# Shaping a minibinder against Csm2

The target is Csm2, a type III-A CRISPR-associated protein from Thermotogaceae: MINLQEIKGLQKLSDWDVSKMIGFSENVAKGIISKRITITQIRRFHSHITKIWSRYSMNRSSYLKDSGRFKREILDEIIFVKAFLAYQTGRQEELKDLQDVLSEAIDKIKDHQDFEFFKKFYDSIIAYFKYYEQMPSEHYENLQKGGRGR

The starting design is a 91-residue minibinder: NELEEYKEELELLKLFRDTAIKVLESDDFEDKYEQYGDALFDAGEFLDDAVSAIAAKAKEAKTEEERKKAIKELIKEFEKAIKKLEKKIAQ

The two are predicted to dock like this:
């Protein structure tokens, strides 16, 4: 079960304990698999996040020196991805838990440190998703039944 | 409930329409188009399959004028969807 309060209680995303973030991301990925969410449904918003990260990475030193540019070119766009996720979820209701998680995490992005943390969190979710996607059907049953290690 | 879902969708459609208008009217159109264009067309494609043709034209566009034309067409599709949804809510 996804405990959204763990994110909601943060002042800044980068305040989140890394070990807890990794465990949380695994539970999110298990939810993606149990709801039978497809790679096609993830592909578009994944592409948008990846594009924002690429621009950030290519210009990191400039963004560190100019918080106004960081806000206009990175923060405003990741907030727009939040709106896109909400709209997509209205058509694909199985995405609701994922949309809630990513939306809460985006709300906790205040600066470049938080955005870099968000990317680690997001990458962790995707890594676990790809890991569980390749597992046999037997494992899917365990995820749906709330198997060991929650 | 269904009415609250319609109201939430309406607010998102208005945001997409307004963002597309802001992109179209910006002094730095090409920068704003590069920043928001893909997401705006993707949102439109969830709205109606007809937007896929608009998005395809935008991908093939070679001039600022062609890209602006695609954004204008997208805005019209958002406006049609907004009007349709407002009628549903008013019932």
């Amino acid at each position: 079960m996804i405990n959204l309060q763990e994110i909601k209680g943060l002042q800044k995303l980068s305040d989140w304990d890394v070990s807890k973030m990794i465990g949380f991301s695994e539970n999110v990925a298990k939810g993606i698999i149990s709801k039978r969410i497809t790679i096609t449904q993830i592909r578009r918003f994944h592409s948008h996040i990846t594009k924002i990260w690429s621009r950030y990475s290519m210009n990191r030193s400039s963004y560190l020196k100019d918080s106004g540019r960081f806000k206009r070119e990175i923060l405003d766009e990741i907030i727009f991805v939040k709106a896109f996720l909400a709209y997509q979820t209205g058509r694909q209701e199985e995405l609701k838990d994922l949309q809630d998680v990513l939306s809460e995490a985006i709300d906790k992005i205040k600066d470049h440190q938080d955005f870099e943390f968000f990317k680690k969190f997001y990458d962790s979710i995707i890594a676990y998703f790809k890991y569980y996607e390749q597992m046999p059907s037997e494992h899917y049953e365990n995820l749906q039944k709330g198997g060991r290690g929650r | 409930n269904e009415l609250e879902e319609y109201k939430e969708e309406l607010e998102l459609l208005k945001l997409f329409r307004d963002t597309a208008i802001k992109v179209l009217e910006s002094d730095d159109f090409e920068d704003k188009y590069e920043q928001y264009g893909d997401a705006l067309f993707d949102a439109g494609e969830f709205l109606d399959d007809a937007v896929s043709a608009i998005a395809a034209k935008a991908k093939e566009a070679k001039t600022e004028e062609e890209r602006k034309k695609a954004i204008k067409e997208l805005i019209k599709e958002f406006e049609k969807a907004i009007k349709k949804l407002e009628k549903k809510i008013a019932q």

The site is helical, with the target's Phe80, Ala83, Phe84 and Tyr87 forming a hydrophobic patch. Around it lie the target's Arg44, His48, Lys51, Arg55 and Arg91, and the acidic pair Glu73 and Glu77. The binder covers this surface with its first two helices.

All structures and effects on binding here are computed predictions, not measurements. Each step alters the best design so far, called the template.

## The aromatic patch and its edge

What happens when binder Leu40, which rests on target Phe80 from helix 2, changes to His? The change is predicted to destabilize the complex severely, and the binder can no longer be placed reliably. A polar imidazole is probably a poor substitute for leucine against a phenyl ring.

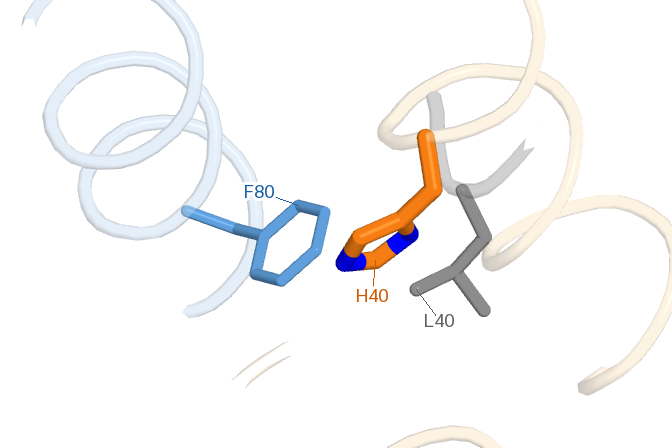
Leu40 to His near target Phe80, overlaid on the template's pose, with the old side chain gray, the new one orange and target residues blue. Only one of the repeated predictions is pictured each time, with dashes for its possible hydrogen bonds; some don't hold up in repeat predictions, and the text doesn't count them.

Binder Gln35, also in helix 2, hydrogen bonds to the backbone of target Arg72 and touches Glu77. How does Gln35 to Asp fare? A large destabilization is predicted, with no dependable binding arrangement. The likely cause is a negative charge brought close to the target's Glu73 and Glu77.

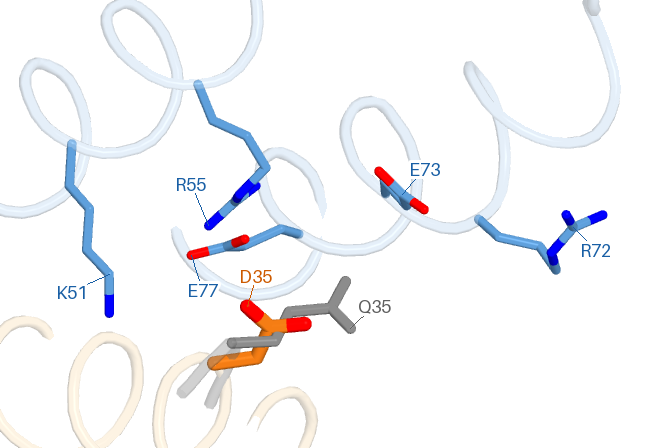
Gln35 to Asp, overlaid on the template's pose, with target Arg72, Glu73 and Glu77.

In helix 1, binder Leu13 leans on target Tyr87. What does Leu13 to Asp do? It is predicted to destabilize the complex greatly, leaving the binder's position uncertain. Aspartate offers little nonpolar surface, and stripping water from its charge beside a ring is probably costly.

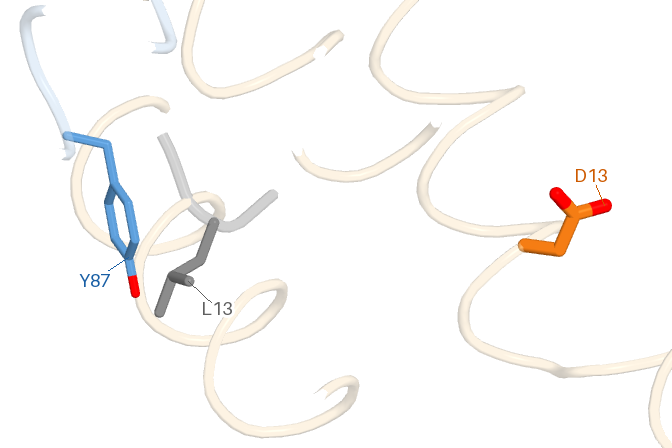
Leu13 to Asp, overlaid on the template's pose, beside target Tyr87.

## The charged rim around Lys51 and Glu77

Binder Glu34 meets target Lys51 through a salt bridge and a backbone hydrogen bond. What follows from Glu34 to Trp? The complex is predicted to be less stable, so the starting design remains the template. The backbone bond survives but the salt bridge is gone, suggesting that the charge pair is worth more here than added bulk.

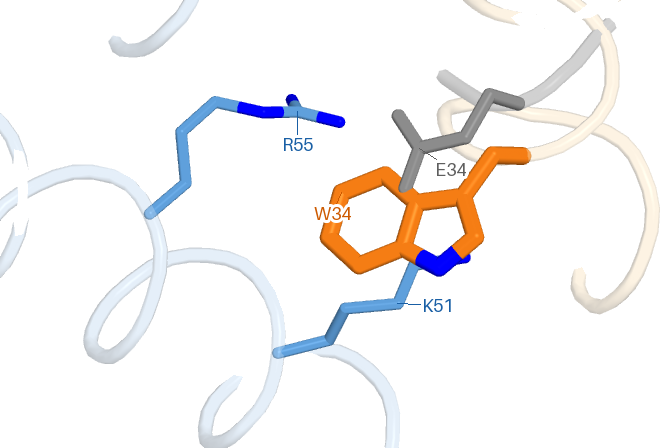
Glu34 to Trp with target Lys51 and Arg55.

What about binder Gln35 to Arg, replacing the amide that contacts target Glu77 and the Arg72 backbone? This change is predicted to stabilize the complex, and it enters the template. Arg35 lies against the target's Glu73 and Glu77 and forms salt bridges with both. It also brushes the like-charged target Arg55, but attraction to the acids seems to prevail, which fits the result with aspartate.

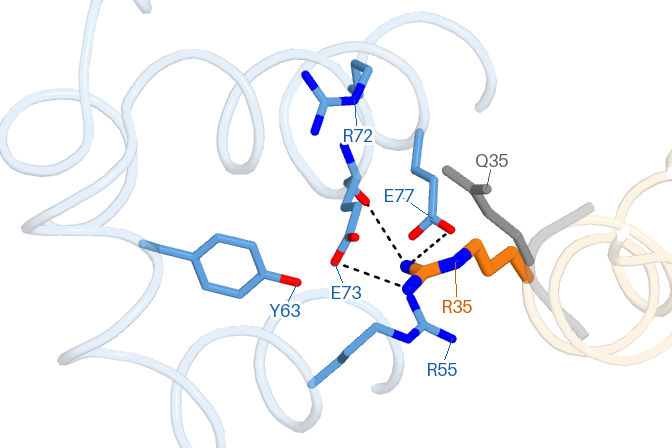
Gln35 to Arg among target Arg55, Glu73 and Glu77.

## The rings of Phe80, Phe84 and Tyr87

Binder Phe16 reaches from helix 1 to target Phe80, Ala83, Phe84 and Tyr87, while binder Arg35 holds the acidic pair. What if Phe16 to Tyr comes with Arg35 to Gln? The combination is predicted to destabilize the complex sharply, and no trustworthy docking emerges. Glutamine cannot keep the salt bridges. Yet this variant differs from the starting design only by Tyr16, so the added hydroxyl probably also unsettles the hydrophobic center.

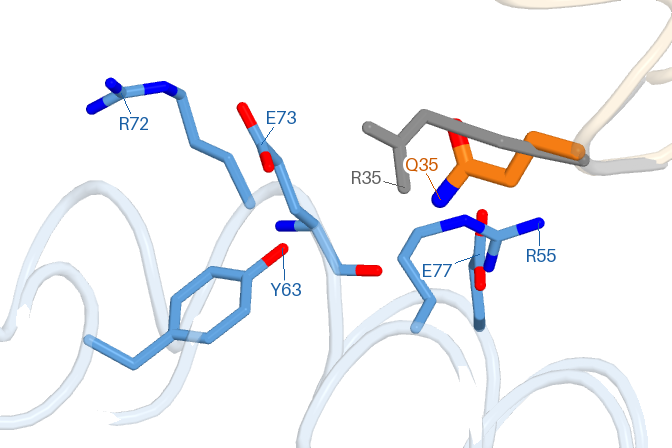
Arg35 to Gln, overlaid on the template's pose, with target Arg55, Glu73 and Glu77.

Along helix 2, binder Ala39 touches target His48 and Phe80, and binder Phe46 lies against target Phe84, Tyr87, Gln88 and Arg91. How do Ala39 to Val and Phe46 to Met do together? They are predicted to stabilize the complex, and both are carried forward.

Val39 additionally reaches target Phe84. Met46 gives up target Tyr87 but keeps the rest, including a backbone hydrogen bond to Arg91, and binder Leu15 settles onto target Phe80. Valine may fill spare room while flexible methionine adapts to its neighbors, though their contributions cannot be separated.

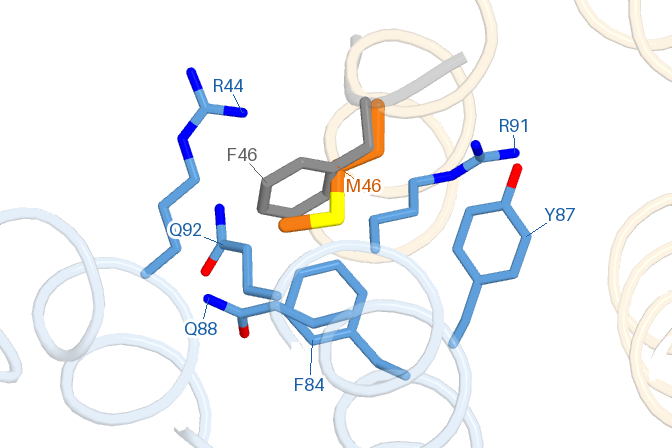
Phe46 to Met with target Phe84, Tyr87, Gln88 and Arg91.

Binder Phe16 sits amid the hydrophobic patch, and binder Asp38 forms a salt bridge with target Lys51. What comes of Phe16 to Leu plus Asp38 to Glu? The predicted destabilization is large. Glu38 preserves the salt bridge, but Leu16 holds only target Phe80 and Tyr87, losing Ala83 and Phe84, and binder Leu15 leaves target Phe80. An underfilled center is a plausible explanation, although the longer acid may share the blame.

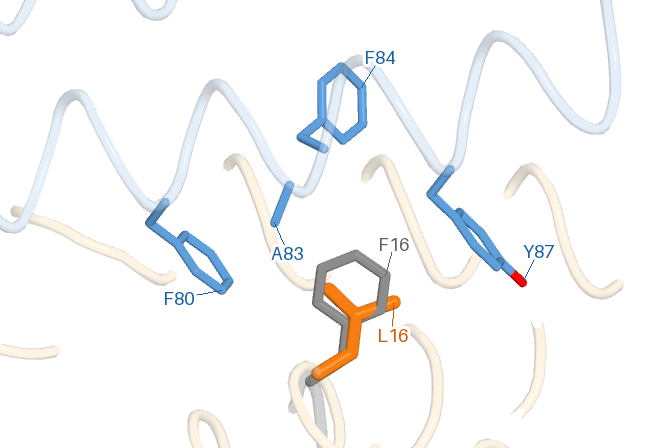
Phe16 to Leu against target Phe80, Ala83, Phe84 and Tyr87.

In the template, binder Ala43 faces target Phe84 and Tyr87 from helix 2. What is the effect of Ala43 to Val? The complex is predicted to gain stability, and Val43 is kept. It meets the same rings, presumably filling the space against them more snugly. Elsewhere, binder Glu9 gains contact with target Tyr87, while binder Leu15 slips off target Phe80.

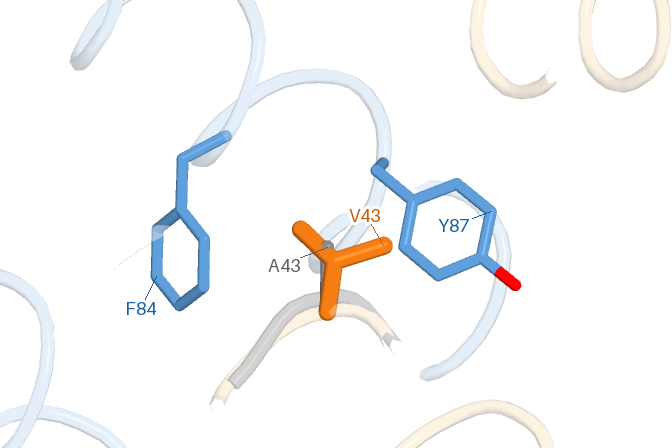
Ala43 to Val beside target Phe84 and Tyr87.

## Around Arg44 and His48

Binder Glu45 makes a salt bridge with target Arg44, whereas binder Glu60, in helix 3, has no lasting contact with the target. Do Glu45 to Asp and Glu60 to Lys make a difference? Predicted stability is essentially unchanged, and neither is adopted. Asp45 keeps the salt bridge and nestles against Arg44, while Lys60 stays out of the interface. Either acid appears able to supply the charge pair.

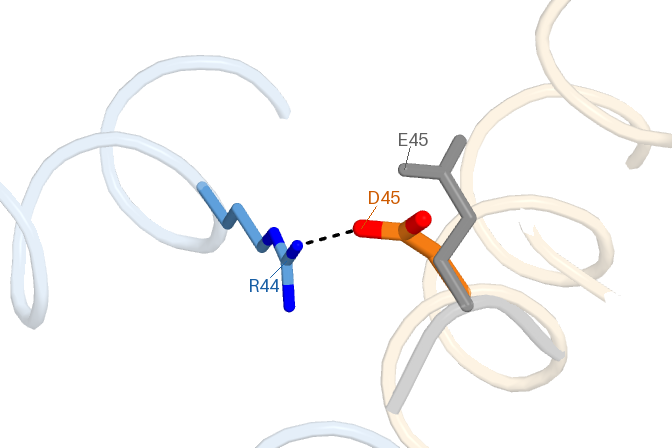
Glu45 to Asp next to target Arg44.

Binder Val39 touches target His48, Phe80 and Phe84, and binder Phe16 now contacts target Phe80, Ala83 and Tyr87. Where do Phe16 to Tyr and Val39 to Gln lead? Together they are predicted to destabilize the complex heavily.

Tyr16 hydrogen bonds to the backbone of target Ala83 and Phe84 but loses Tyr87. Gln39 loses target Phe84, and binder Leu40 parts from target Phe80. Both changes put polar groups in a greasy region, and the new hydrogen bonds apparently cannot repay the lost packing.

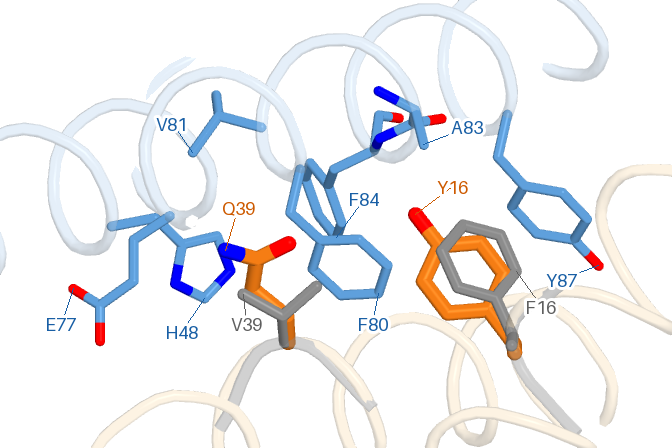
Phe16 to Tyr and Val39 to Gln with target His48, Phe80, Ala83, Phe84 and Tyr87.

What does binder Glu45 to Asp do alone, shortening the partner of target Arg44? It is predicted to leave stability about where it was, and the template stays put. The salt bridge persists, and the added packing against Arg44 seems to count for little.

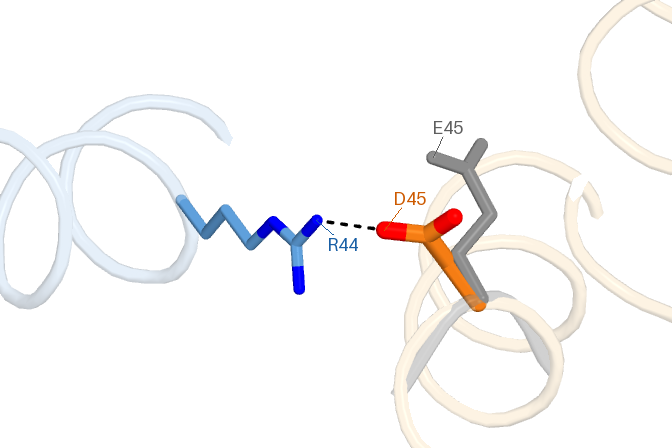
Glu45 to Asp on its own, with target Arg44.

And if binder Glu45 to Asp, at that same salt bridge, is joined by Val51 to Ala, a helix 3 position without regular target contact? This pair is predicted to stabilize the complex, and both join the template. Asp45 engages target Arg44 as before, and Ala51 remains off the interface. Since Asp45 alone is neutral, the gain points to Ala51, at least in this pairing. The contacts do not explain why.

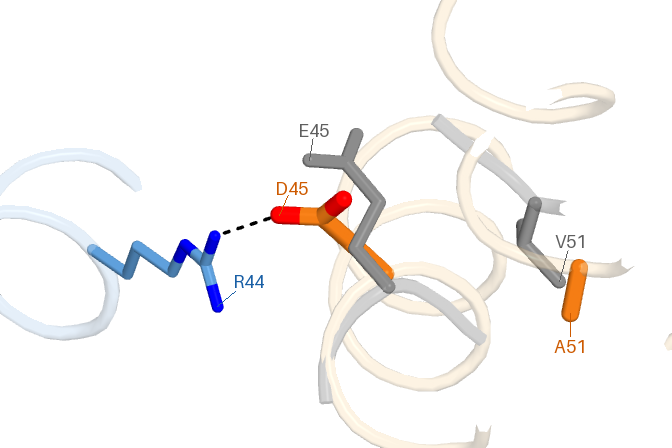
Glu45 to Asp and Val51 to Ala, shown with target Arg44.

## The flanks near Arg91 and Glu73

In helix 1, binder Glu9 forms a salt bridge with target Arg91, and binder Leu12 covers target Ala83, Ala86 and Tyr87. How does the complex respond to Glu9 to Ile with Leu12 to Trp? It is predicted to be strongly destabilized.

Ile9 only grazes target Tyr87 and Gly90, while Trp12 keeps leucine's partners. Contacts shift elsewhere too: binder Phe16 gains target Phe84, for example, and binder Met46 loses target Tyr87. The missing charge pair, crowding by tryptophan, or both could be responsible.

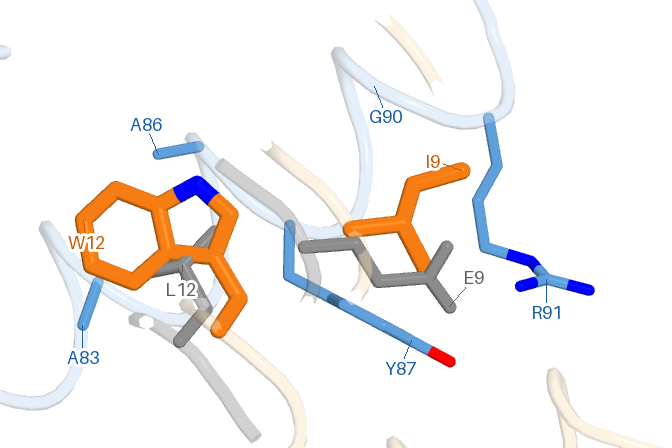
Glu9 to Ile and Leu12 to Trp with target Ala83, Ala86, Tyr87 and Arg91.

Binder Glu5 sits near the like-charged target Glu93, and binder Leu15 just skims target Phe80 and Ala83. What do Glu5 to Met and Leu15 to Ala bring? Predicted stability holds roughly level, so the template is retained. Met5 makes glancing contact with Glu93, Ala15 has no consistent partner, and binder Asp42 gains a salt bridge to target Arg44. Both positions look peripheral, though opposing effects could cancel.

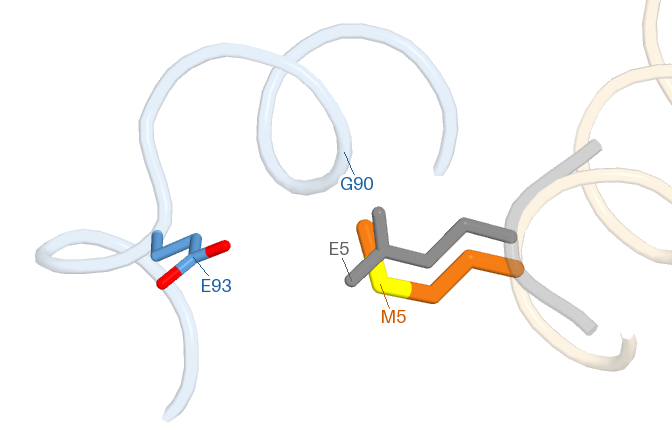
Glu5 to Met near target Gly90 and Glu93.

Binder Arg35 pairs with target Glu73 and Glu77, and binder Leu40 rests on target Phe80. What results from Arg35 to Glu with Leu40 to Ile? The changes are predicted to destabilize the complex and are dropped. Ile40 still meets Phe80, and binder Phe16 gains target Phe84, but Glu35 loses the salt bridges and sits near the negative Glu73. Charge reversal is the likelier cause, although isoleucine is not tested alone.

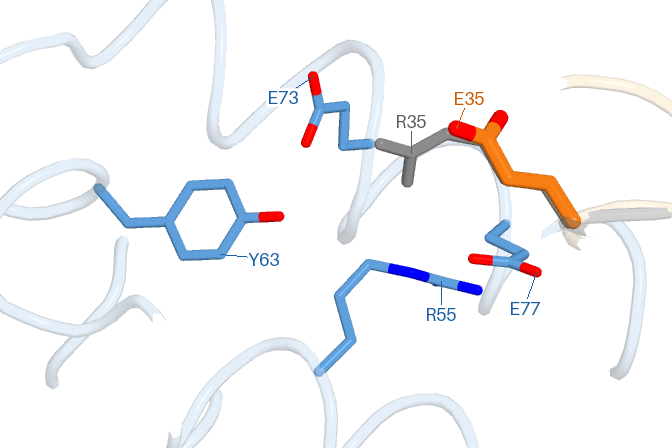
Arg35 to Glu with target Arg55, Glu73 and Glu77.

## The whole interface

The best design carries Gln35 to Arg, Ala39 to Val, Ala43 to Val, Glu45 to Asp, Phe46 to Met and Val51 to Ala: NELEEYKEELELLKLFRDTAIKVLESDDFEDKYERYGDVLFDVGDMLDDAASAIAAKAKEAKTEEERKKAIKELIKEFEKAIKKLEKKIAQ

Its interface is modelled with confidence, and its complex is predicted to be far more stable than that of the starting design.

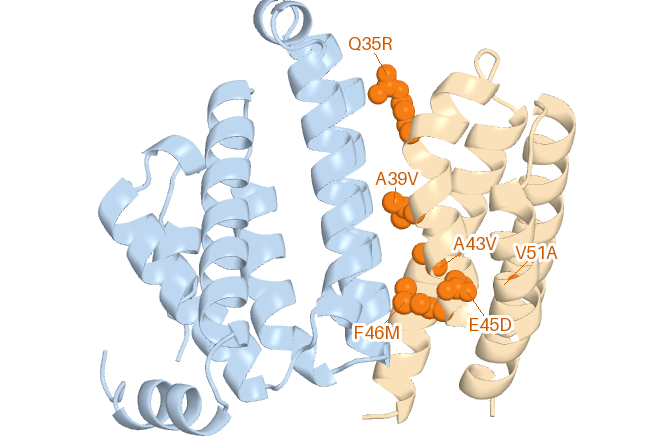
The final complex, with the target pale blue, the binder pale orange and side chains that differ from the start as orange spheres.

The predictions favor a close-fitting nonpolar face over the target's Phe80, Ala83, Phe84 and Tyr87. The binder supplies it with an aromatic Phe16, leucines at 12, 13 and 40, compact valines at 39 and 43, and a flexible Met46. Modest growth helps at 43, while Val39 and Met46 are supported only as a pair.

Around that face, they favor complementary charges: binder Arg35 for target Glu73 and Glu77, acids at binder 34 and 38 for target Lys51, either acid at binder 45 for target Arg44, and probably binder Glu9 for target Arg91. Away from the interface, a small residue at binder 51 is favored alongside Asp45.

They disfavor polar replacements at binder 13, 16 and 40, an acid at 35, and trading the salt bridge at 34 for bulk. Leu16, Gln39 and Trp12 on the binder also deserve caution, though each is seen only with another change.